# Side-chain changes in a nanobody against ribosomal protein bS16

The nanobody covered a patch of strands and adjoining loops on small ribosomal subunit protein bS16 from Acidobacteriota, a surface mixing hydrophobic, polar and charged side chains. All structures and outcomes here were computed, and none was tested experimentally.

Target sequence: MLAIRLARQGTSKKPFYRVLLLEKSSARNGRSLEILGTYNPVPNPALIDLNVERIEYWRSHGAQVSDTVANLLRRVKERATAAPAA

Starting nanobody: QVQLVESGGGLVQAGGSLRLSCAVSGRTDDIPIYGWFRQAPGKEREFVAGIFVHSGKTYVADSAKGRFTISRDNAKNSVYLQMDSLKPEDTALYYCAASLSLVPLEDLSTSDIDYWGQGTQVTVSS

Structure prediction before any mutation:
């Protein structure tokens, strides 16, 4: 069973997260299958760098997307629909 | 270990174009940001352009906005800087850069860079 979820990276003063494709039976620190993005909550607005196409591909093929990653996808898509205002 | 090797520099007349390439090798999985910096004689190394690896979003410094474009080819593991409408003040040693830190591209500075290439010279004659 494949899952897409966050994993913490960086230091306690400069934390950020990776968005990882994982096998659910693996331990939290198990080997990731693919890196799908990064997230840094500290900046305002928060820094979200996602490979949306690749995440949606895995979701459509049965990967379970965590609530946290689903929220990041929604926020990125909302920002994308606002970008053409220039 | 990550290695960055720049190419594509040279002599070009003002108004001309050049495309810089940066071949990236090694353990690249942990790199969220690539960029280009430049250093003119007697000046500090300054940010030129940056790119987020996963979305492909970019940012270009004001001095080069509208003239330079950063891009990345994941299949070739390469980063590019297309430089158009070159001016003599663009003369500098250009460095490919990689950051293990995830910061906004508009705030990217030399202190954020973990890996540097050796640089490629761009000389723009008037």
């Amino acid at each position: 069973m494949l899952a897409i979820r966050l994993a913490r990276q960086g230091t306690s003063k400069k934390p950020f997260y990776r968005v990882l494709l994982l096998e659910k039976s693996s331990a939290r620190n198990g080997r990731s299958l693919e890196i799908l993005g990064t997230y840094n909550p500290v900046p305002n607005p928060a820094l979200i760098d996602l490979n949306v196409e690749r995440i949606e591909y895995w979701r459509s093929h049965g990967a379970q997307v965590s609530d946290t990653v689903a929220n990041l996808l929604r926020r990125v898509k909302e920002r994308a629909t606002a970008a053409p205002a220039a | 270990q990550v290695q960055l090797v720049e190419s594509g520099g040279g002599l070009v007349q003002a108004g001309g174009s050049l495309r810089l390439s940066c071949a990236v090798s090694g353990r690249t999985d942990d790199i969220p940001i690539y960029g280009w910096f430049r250093q003119a004689p007697g000046k500090e190394r300054e940010f030129v352009a940056g790119i987020f690896v996963h979305s492909g979003k970019t940012y270009v410094a004001d001095s080069a906005k509208g003239r330079f474009t950063i891009s990345r080819d994941n299949a070739k593991n390469s980063v590019y800087l297309q430089m158009d409408s070159l001016k003599p003040e663009d003369t500098a040693l250009y460095y490919c850069a990689a950051s293990l830190s995830l910061v906004p591209l508009e705030d990217l500075s030399t202190s954020d860079i973990d890996y540097w290439g050796q640089g490629t010279q761009v000389t723009v004659s008037s």

Residues are numbered sequentially along each chain, not by an antibody scheme. At the start, binder D30 in CDR1 formed a salt bridge with target R18. In CDR2, F52, H54 and S55 gathered around target D49, while in CDR3, L102 and P104 shared target L47. Each mutant was made from, and compared with, the best design so far, called the reference.

## Mutant 1

F52->R/H54->N/L102->F/S109->T was far inferior to the starting design by the score. Binder F52 had rested on target L47 and D49, H54 on I35–G37, D49 and L50, and L102 on F16, T38–N40 and L47; S109 had no stable contact. The mutant could not be placed reliably, leaving its new contacts unknown.

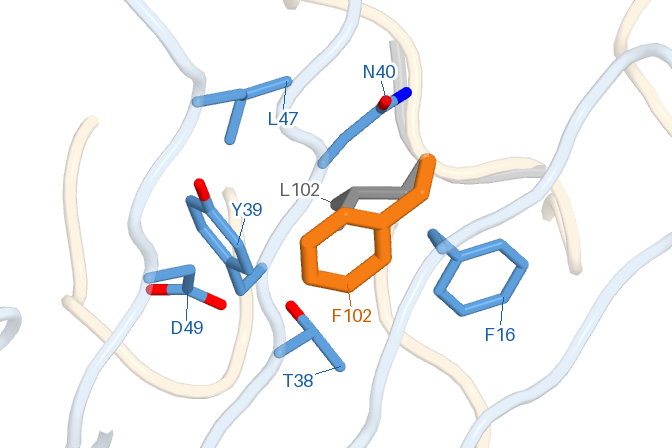
L102->F overlaid on the reference pose near target F16, T38–N40 and L47, with the old side chain gray, the new one orange and target residues blue. Throughout, dashed lines are the polar contacts of just the one model drawn; some don't hold up in repeat predictions, and the text doesn't count them.

## Mutant 2

With only F52->R/H54->N, predicted binding was again much weaker, and no dependable pose emerged. The CDR2 pair was therefore sufficient for the loss. Replacing two rings with polar, non-aromatic side chains plausibly cost packing, although arginine could in principle have paired with target D49.

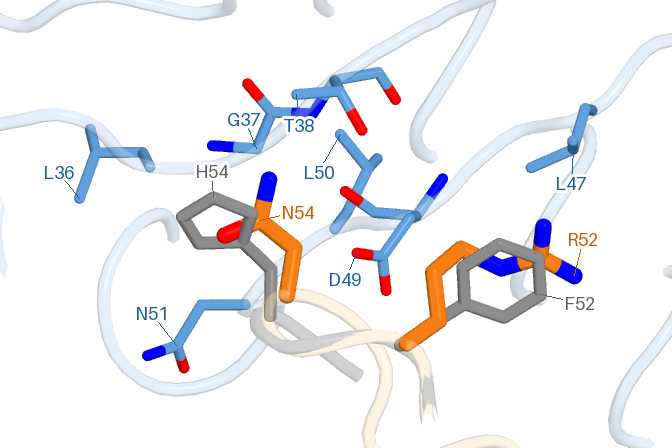
H54->N/F52->R overlaid on the reference pose beside target L36–T38, L47 and D49–N51.

## Mutant 3

P104->Y/D114->T was predicted to boost binding and became the reference. At CDR3 position 104, tyrosine kept proline's packing against target P43 and L47 and added hydrogen bonds to the backbone of P45 and A46. These may have helped, but the accompanying change at 114, which had no lasting contact before or after, was not tested separately.

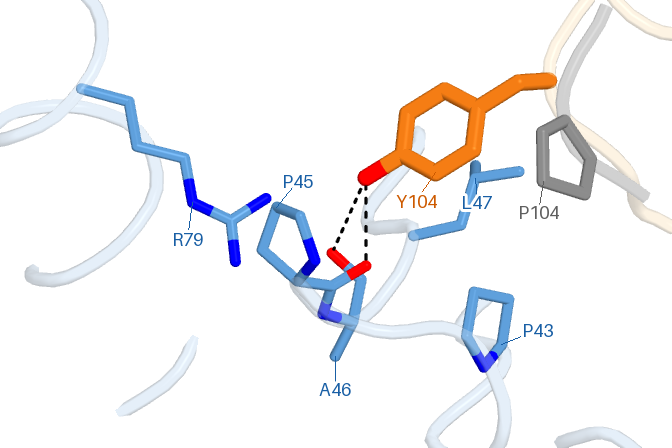
P104->Y beside target P43, P45, A46 and L47.

## Mutant 4

P32->L/H54->F/L102->F left computed binding about level, and the reference stayed. In CDR1, L32 added target T38 to proline's contact with F16. Binder F54 traded target T38 for N51, while F102 gained I48 and D49 but lost F16 and the backbone hydrogen bond to N40. Binder D29 also lost its packing on target I35, and Y104 its bond to A46. Gains and losses may have cancelled.

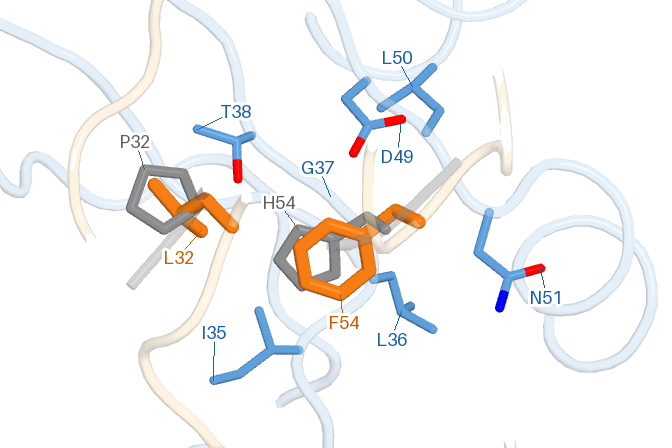
H54->F/P32->L near target I35–T38 and D49–N51.

## Mutant 5

Computed binding went up with K57->R/S101->E/L102->F/Y104->K, which became the reference. Binder S101 had only grazed target K14, whereas the longer glutamate packed against K14 and T11 and hydrogen-bonded to T11. F102 kept all of leucine's contacts and added target D49. These gains may have outweighed the loss of the Y104 hydrogen bonds, as K104 merely brushed target P43 and L47. Binder D29 loosened from target I35, and position 57 in CDR2 remained without a stable contact.

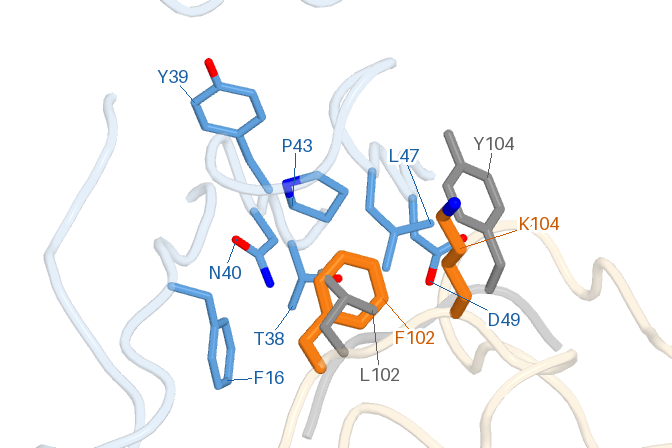
L102->F/Y104->K near target F16, T38–N40, P43, L47 and D49.

## Mutant 6

Predicted binding was weaker for D30->E/P32->L/E101->D. Both acids kept their charge but changed length: E30 lost the salt bridge to target R18, and D101 lost hold of T11 and K14. Closer packing of L32 on target F16 and T38, F102 on I48, and K104 on P43 and L47 apparently did not compensate.

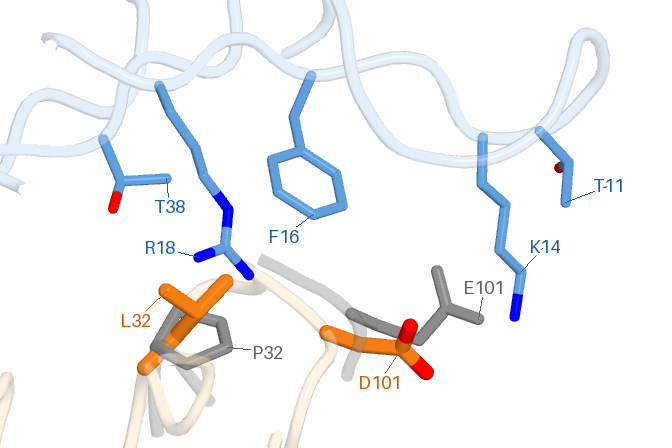
P32->L/E101->D near target T11, K14, F16, R18 and T38.

## Mutant 7

The CDR3 changes L100->F/E101->D/F102->L/D112->F were predicted to diminish binding greatly, and gave no reliable complex. Binder L100 had lightly touched target F16, while E101 and D112 had both engaged K14, the latter through a salt bridge that phenylalanine cannot form. Leucine at 102 had been accommodated earlier, making it a less likely cause.

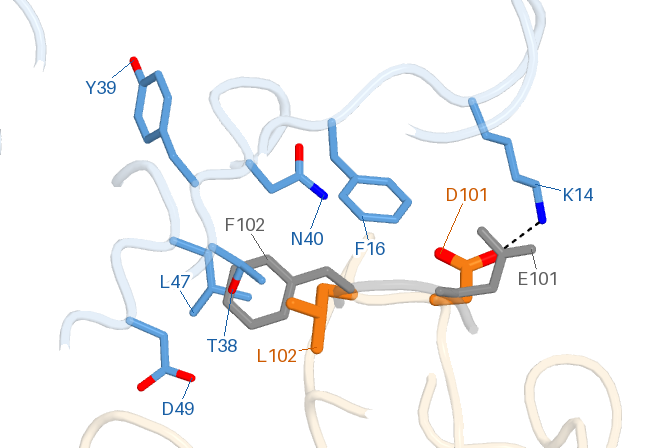
F102->L/E101->D near target K14, F16, T38–N40 and L47.

## Mutant 8

D29->W/E101->Y/V103->M was on a par with the reference by the score and was not retained. W29, like aspartate, only skimmed target I35, and M103 brushed N40 and L47 where valine had brushed K14 and L47. Y101 gave up target T11 and K14 for a slight touch on F16, suggesting that the glutamate's contacts were dispensable here.

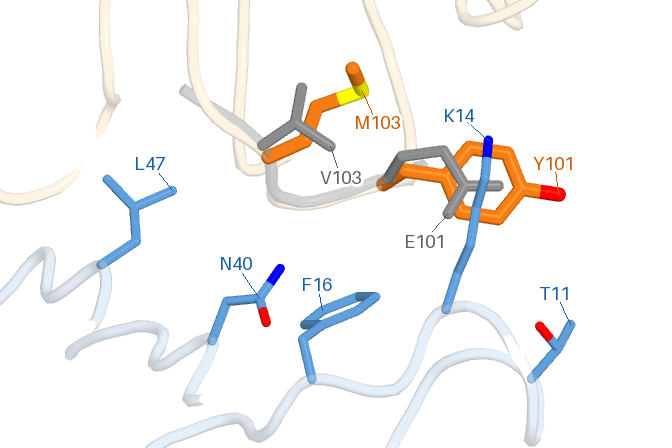
E101->Y/V103->M near target T11, K14, F16, N40 and L47.

## Mutant 9

Computed binding went down sharply with F52->G/L100->R, and the pose was uncertain. Glycine removed the ring that had covered target L47 and D49, while arginine put a charge where leucine had lain near target F16. Either could have been responsible.

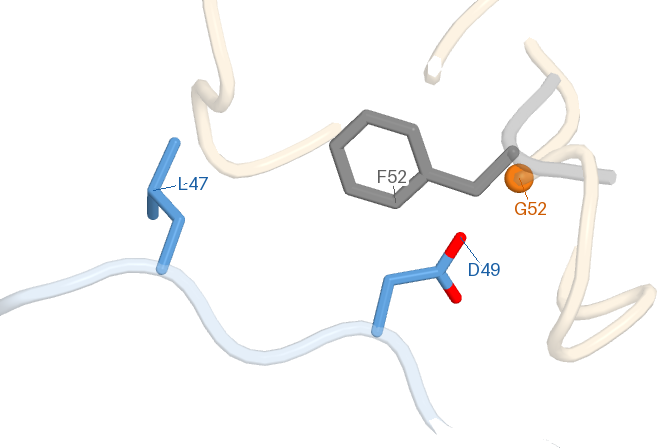
F52->G beside target L47 and D49.

## Mutant 10

For D29->E/F52->Y/S55->L/K104->N, predicted binding was far weaker, with no trustworthy placement. Binder positions 29 and 104 had made only marginal contacts, so the CDR2 changes were likelier causes. Tyrosine added a hydroxyl to the ring lying on target L47, and leucine removed the serine hydroxyl that had bonded to target D49.

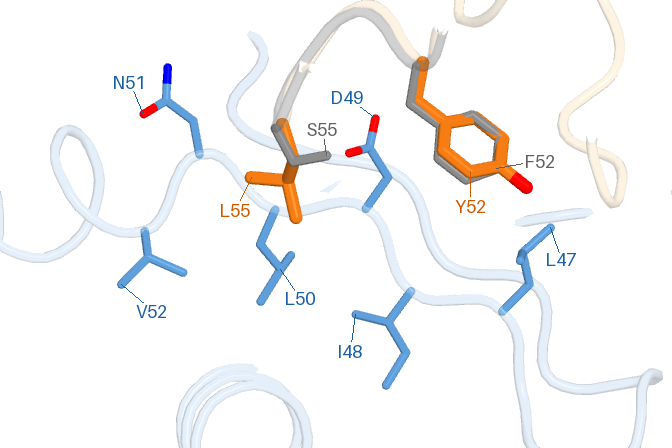
S55->L/F52->Y overlaid on the reference pose along target L47–V52.

## Mutant 11

F52->R/E101->G proved greatly inferior by the score and yielded no convincing pose. Arginine again replaced the ring over target L47 and D49, and glycine removed the side chain contacting T11 and K14. Since mutant 8 had tolerated losing the latter contacts, position 52 was the stronger suspect, though glycine might also have loosened CDR3.

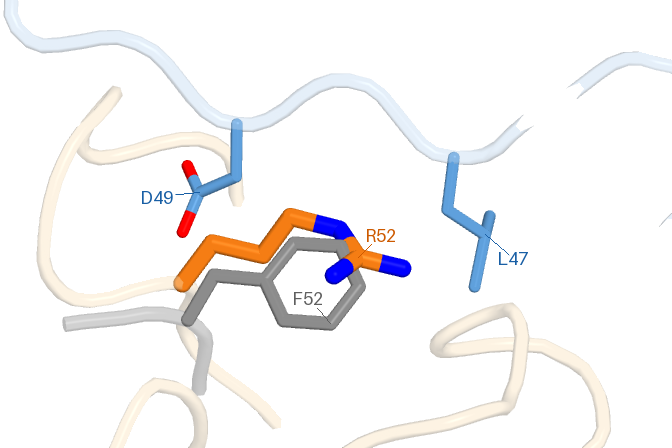
F52->R next to target L47 and D49.

## Mutant 12

F52->L/E101->D/F102->Q was predicted to diminish binding markedly. The smaller L52 still met target D49 but no longer L47. Q102 hydrogen-bonded to target T38 and kept the backbone bond to N40, while losing F16, Y39 and D49. D101 exchanged its contact with target T11 for a salt bridge with K14. The new polar bonds apparently could not replace the lost packing.

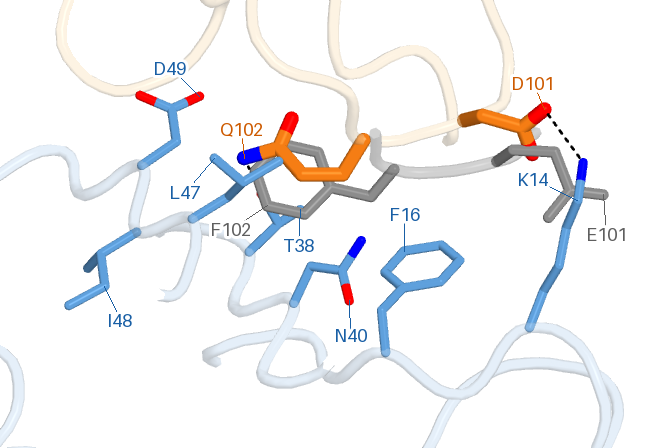
F102->Q/E101->D near target K14, F16, T38, N40 and L47–D49.

## Mutant 13

D29->G/S55->W/L100->I made predicted binding much weaker and left the pose unresolved. Binder D29 and L100 had only grazed target I35 and F16, respectively. S55 had held target D49 through both backbone and side chain, an arrangement that a bulky indole may have disrupted.

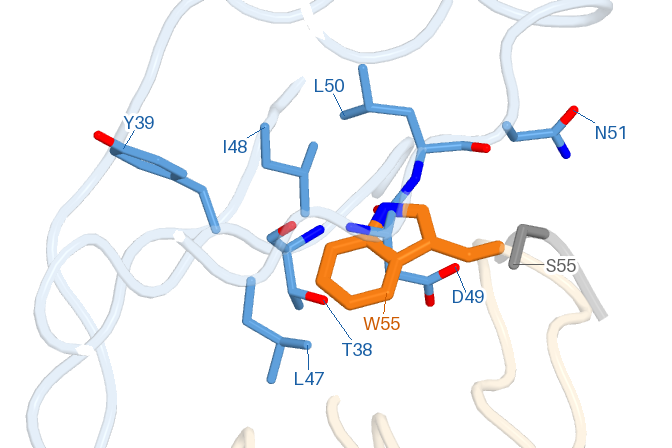
S55->W overlaid on the reference pose near target T38, Y39 and L47–N51.

## Mutant 14

With D30->R/P32->V/H54->I/V103->Y, computed binding went down steeply and no reliable pose remained. Arginine at 30 replaced the acidic partner of target R18 with a like charge, and branched isoleucine replaced the flat ring on target I35–G37. Both were plausible causes, whereas binder P32 and V103 had made only light contacts.

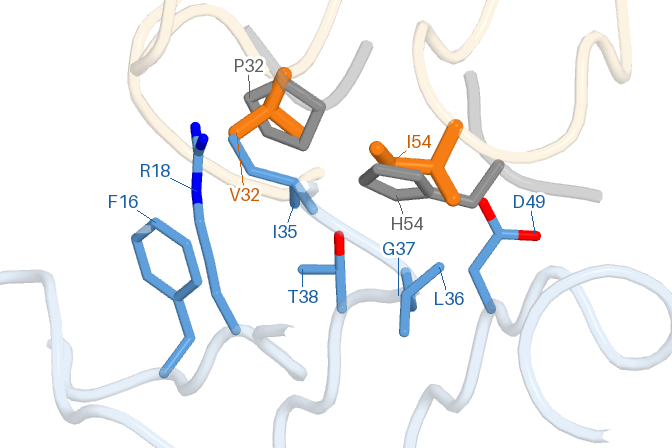
H54->I/P32->V near target F16, R18, I35–T38 and D49.

## Mutant 15

By the score, D29->F/D30->E/H54->Y/S55->R was far inferior, and its placement was uncertain. Binder D29 had been peripheral, and tyrosine preserved a ring at 54. However, D30->E had already accompanied loss of the bridge to target R18, and arginine at 55, though opposite in charge to target D49, was perhaps too long to substitute for serine.

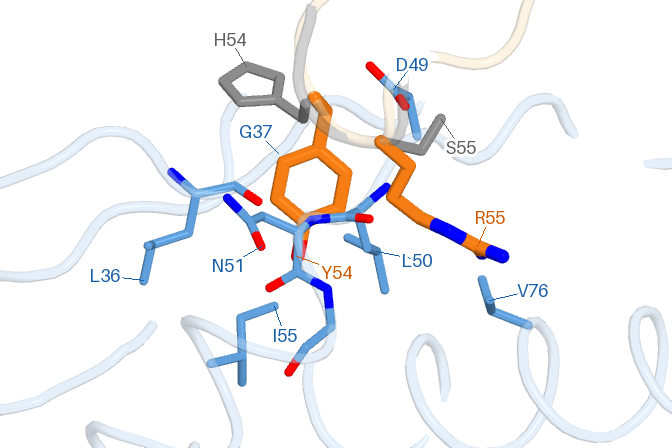
H54->Y/S55->R overlaid on the reference pose near target L36, G37 and D49–V52.

## Mutant 16

Predicted binding was far weaker with S55->Y/F102->Y, which could not be positioned with confidence. Tyrosine at 55 retained a hydroxyl but carried it much farther from the backbone, probably unsuitably for target D49. The added hydroxyl at 102 may also have crowded the site around target F16 and T38–N40.

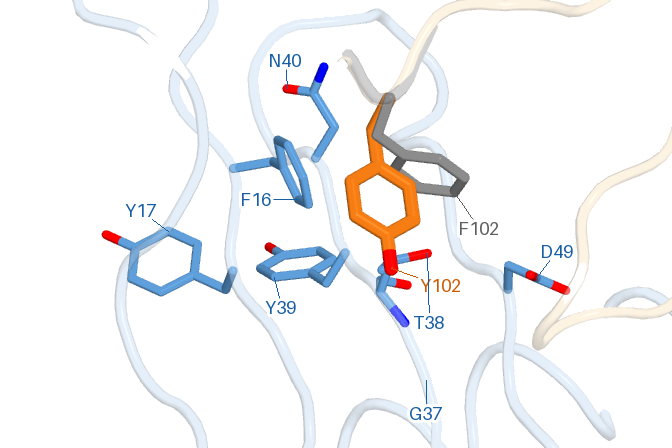
F102->Y overlaid on the reference pose near target F16, G37–N40 and D49.

## Mutant 17

D29->E/H54->Y/F102->S was superior by the score and became the reference. Y54 kept histidine's contacts, including the backbone bond to target D49, and extended to T38 and N51. S102 shed most of phenylalanine's packing but retained target F16 and the backbone bond to N40, while E29 still only skimmed I35. The broader ring at 54 may have contributed, but no change was isolated.

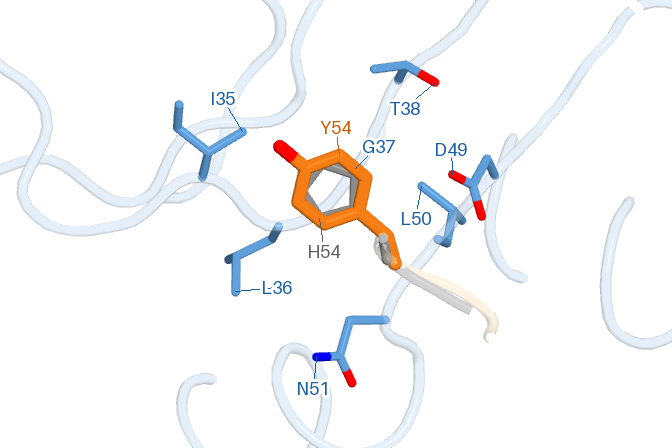
H54->Y against target I35–T38 and D49–N51.

## Mutant 18

Computed binding went down for Y54->H/E101->P/S102->F. H54 lost target T38, P101 lost glutamate's faint contacts with S12–K14 and F16, and binder D30 lost the backbone hydrogen bond it now made to target R18. F102 regained its extensive packing, so wider contact at that position did not ensure a better prediction.

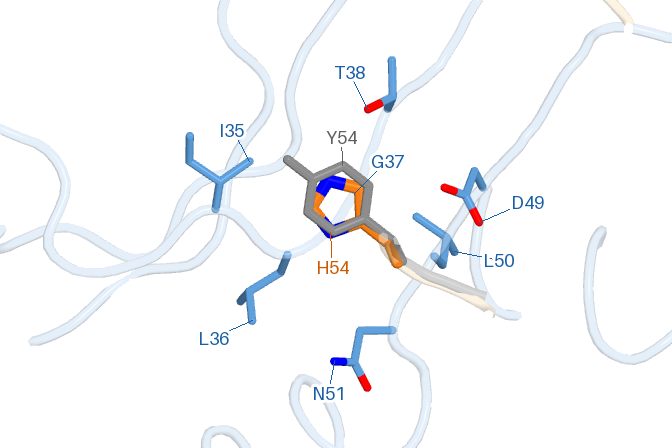
Y54->H against target I35–T38 and D49–N51.

## Mutant 19

L100->G/V103->I was predicted to diminish binding substantially. Before and after, binder position 100 only brushed target F16, and 103 only brushed L47, although D30 lost its backbone bond to target R18. These contacts did not explain so large a drop; L100 might have supported the shape of CDR3.

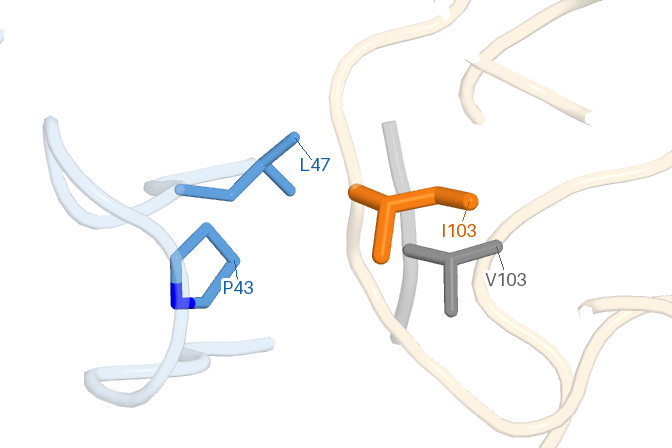
V103->I beside target P43 and L47.

## The best design and the target's preferences

Mutant 17 was the best design overall, with a confidently modelled interface and far stronger predicted binding than the start. It carried D29->E/H54->Y/K57->R/S101->E/L102->S/P104->K/D114->T.

Final nanobody: QVQLVESGGGLVQAGGSLRLSCAVSGRTEDIPIYGWFRQAPGKEREFVAGIFVYSGRTYVADSAKGRFTISRDNAKNSVYLQMDSLKPEDTALYYCAASLESVKLEDLSTSDITYWGQGTQVTVSS

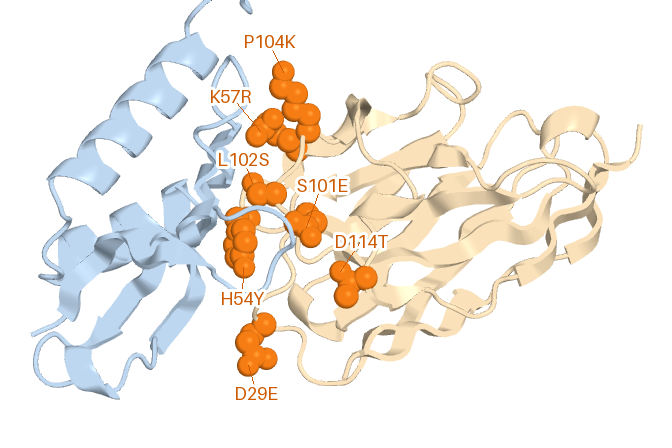
The final complex, with the target pale blue, the binder pale orange and side chains differing from the start as orange spheres.

The predictions favored an interface centered on CDR2 and target D49: phenylalanine at binder position 52 over target L47 and D49, a flat ring at 54 across I35–T38 and D49–N51, and a small serine at 55 hydrogen-bonding to D49. Tyrosine filled position 54 in the best design, with histidine and phenylalanine also accommodated. On the flanks, the predictions favored aspartate at binder position 30 facing target R18, and a residue at 102 that touched F16 and kept the backbone bond to N40, for which serine sufficed. Binder positions 29, 101 and 104 accepted varied side chains.

Although changes were always combined, every mutant that replaced binder F52, S55 or L100 had far weaker predicted binding, and every one that replaced D30 also fell. The predictions thus argued against losing or modifying the ring at 52, adding bulk at 55, lengthening the acid or reversing its charge at 30, and treating L100 as expendable because it made so little contact.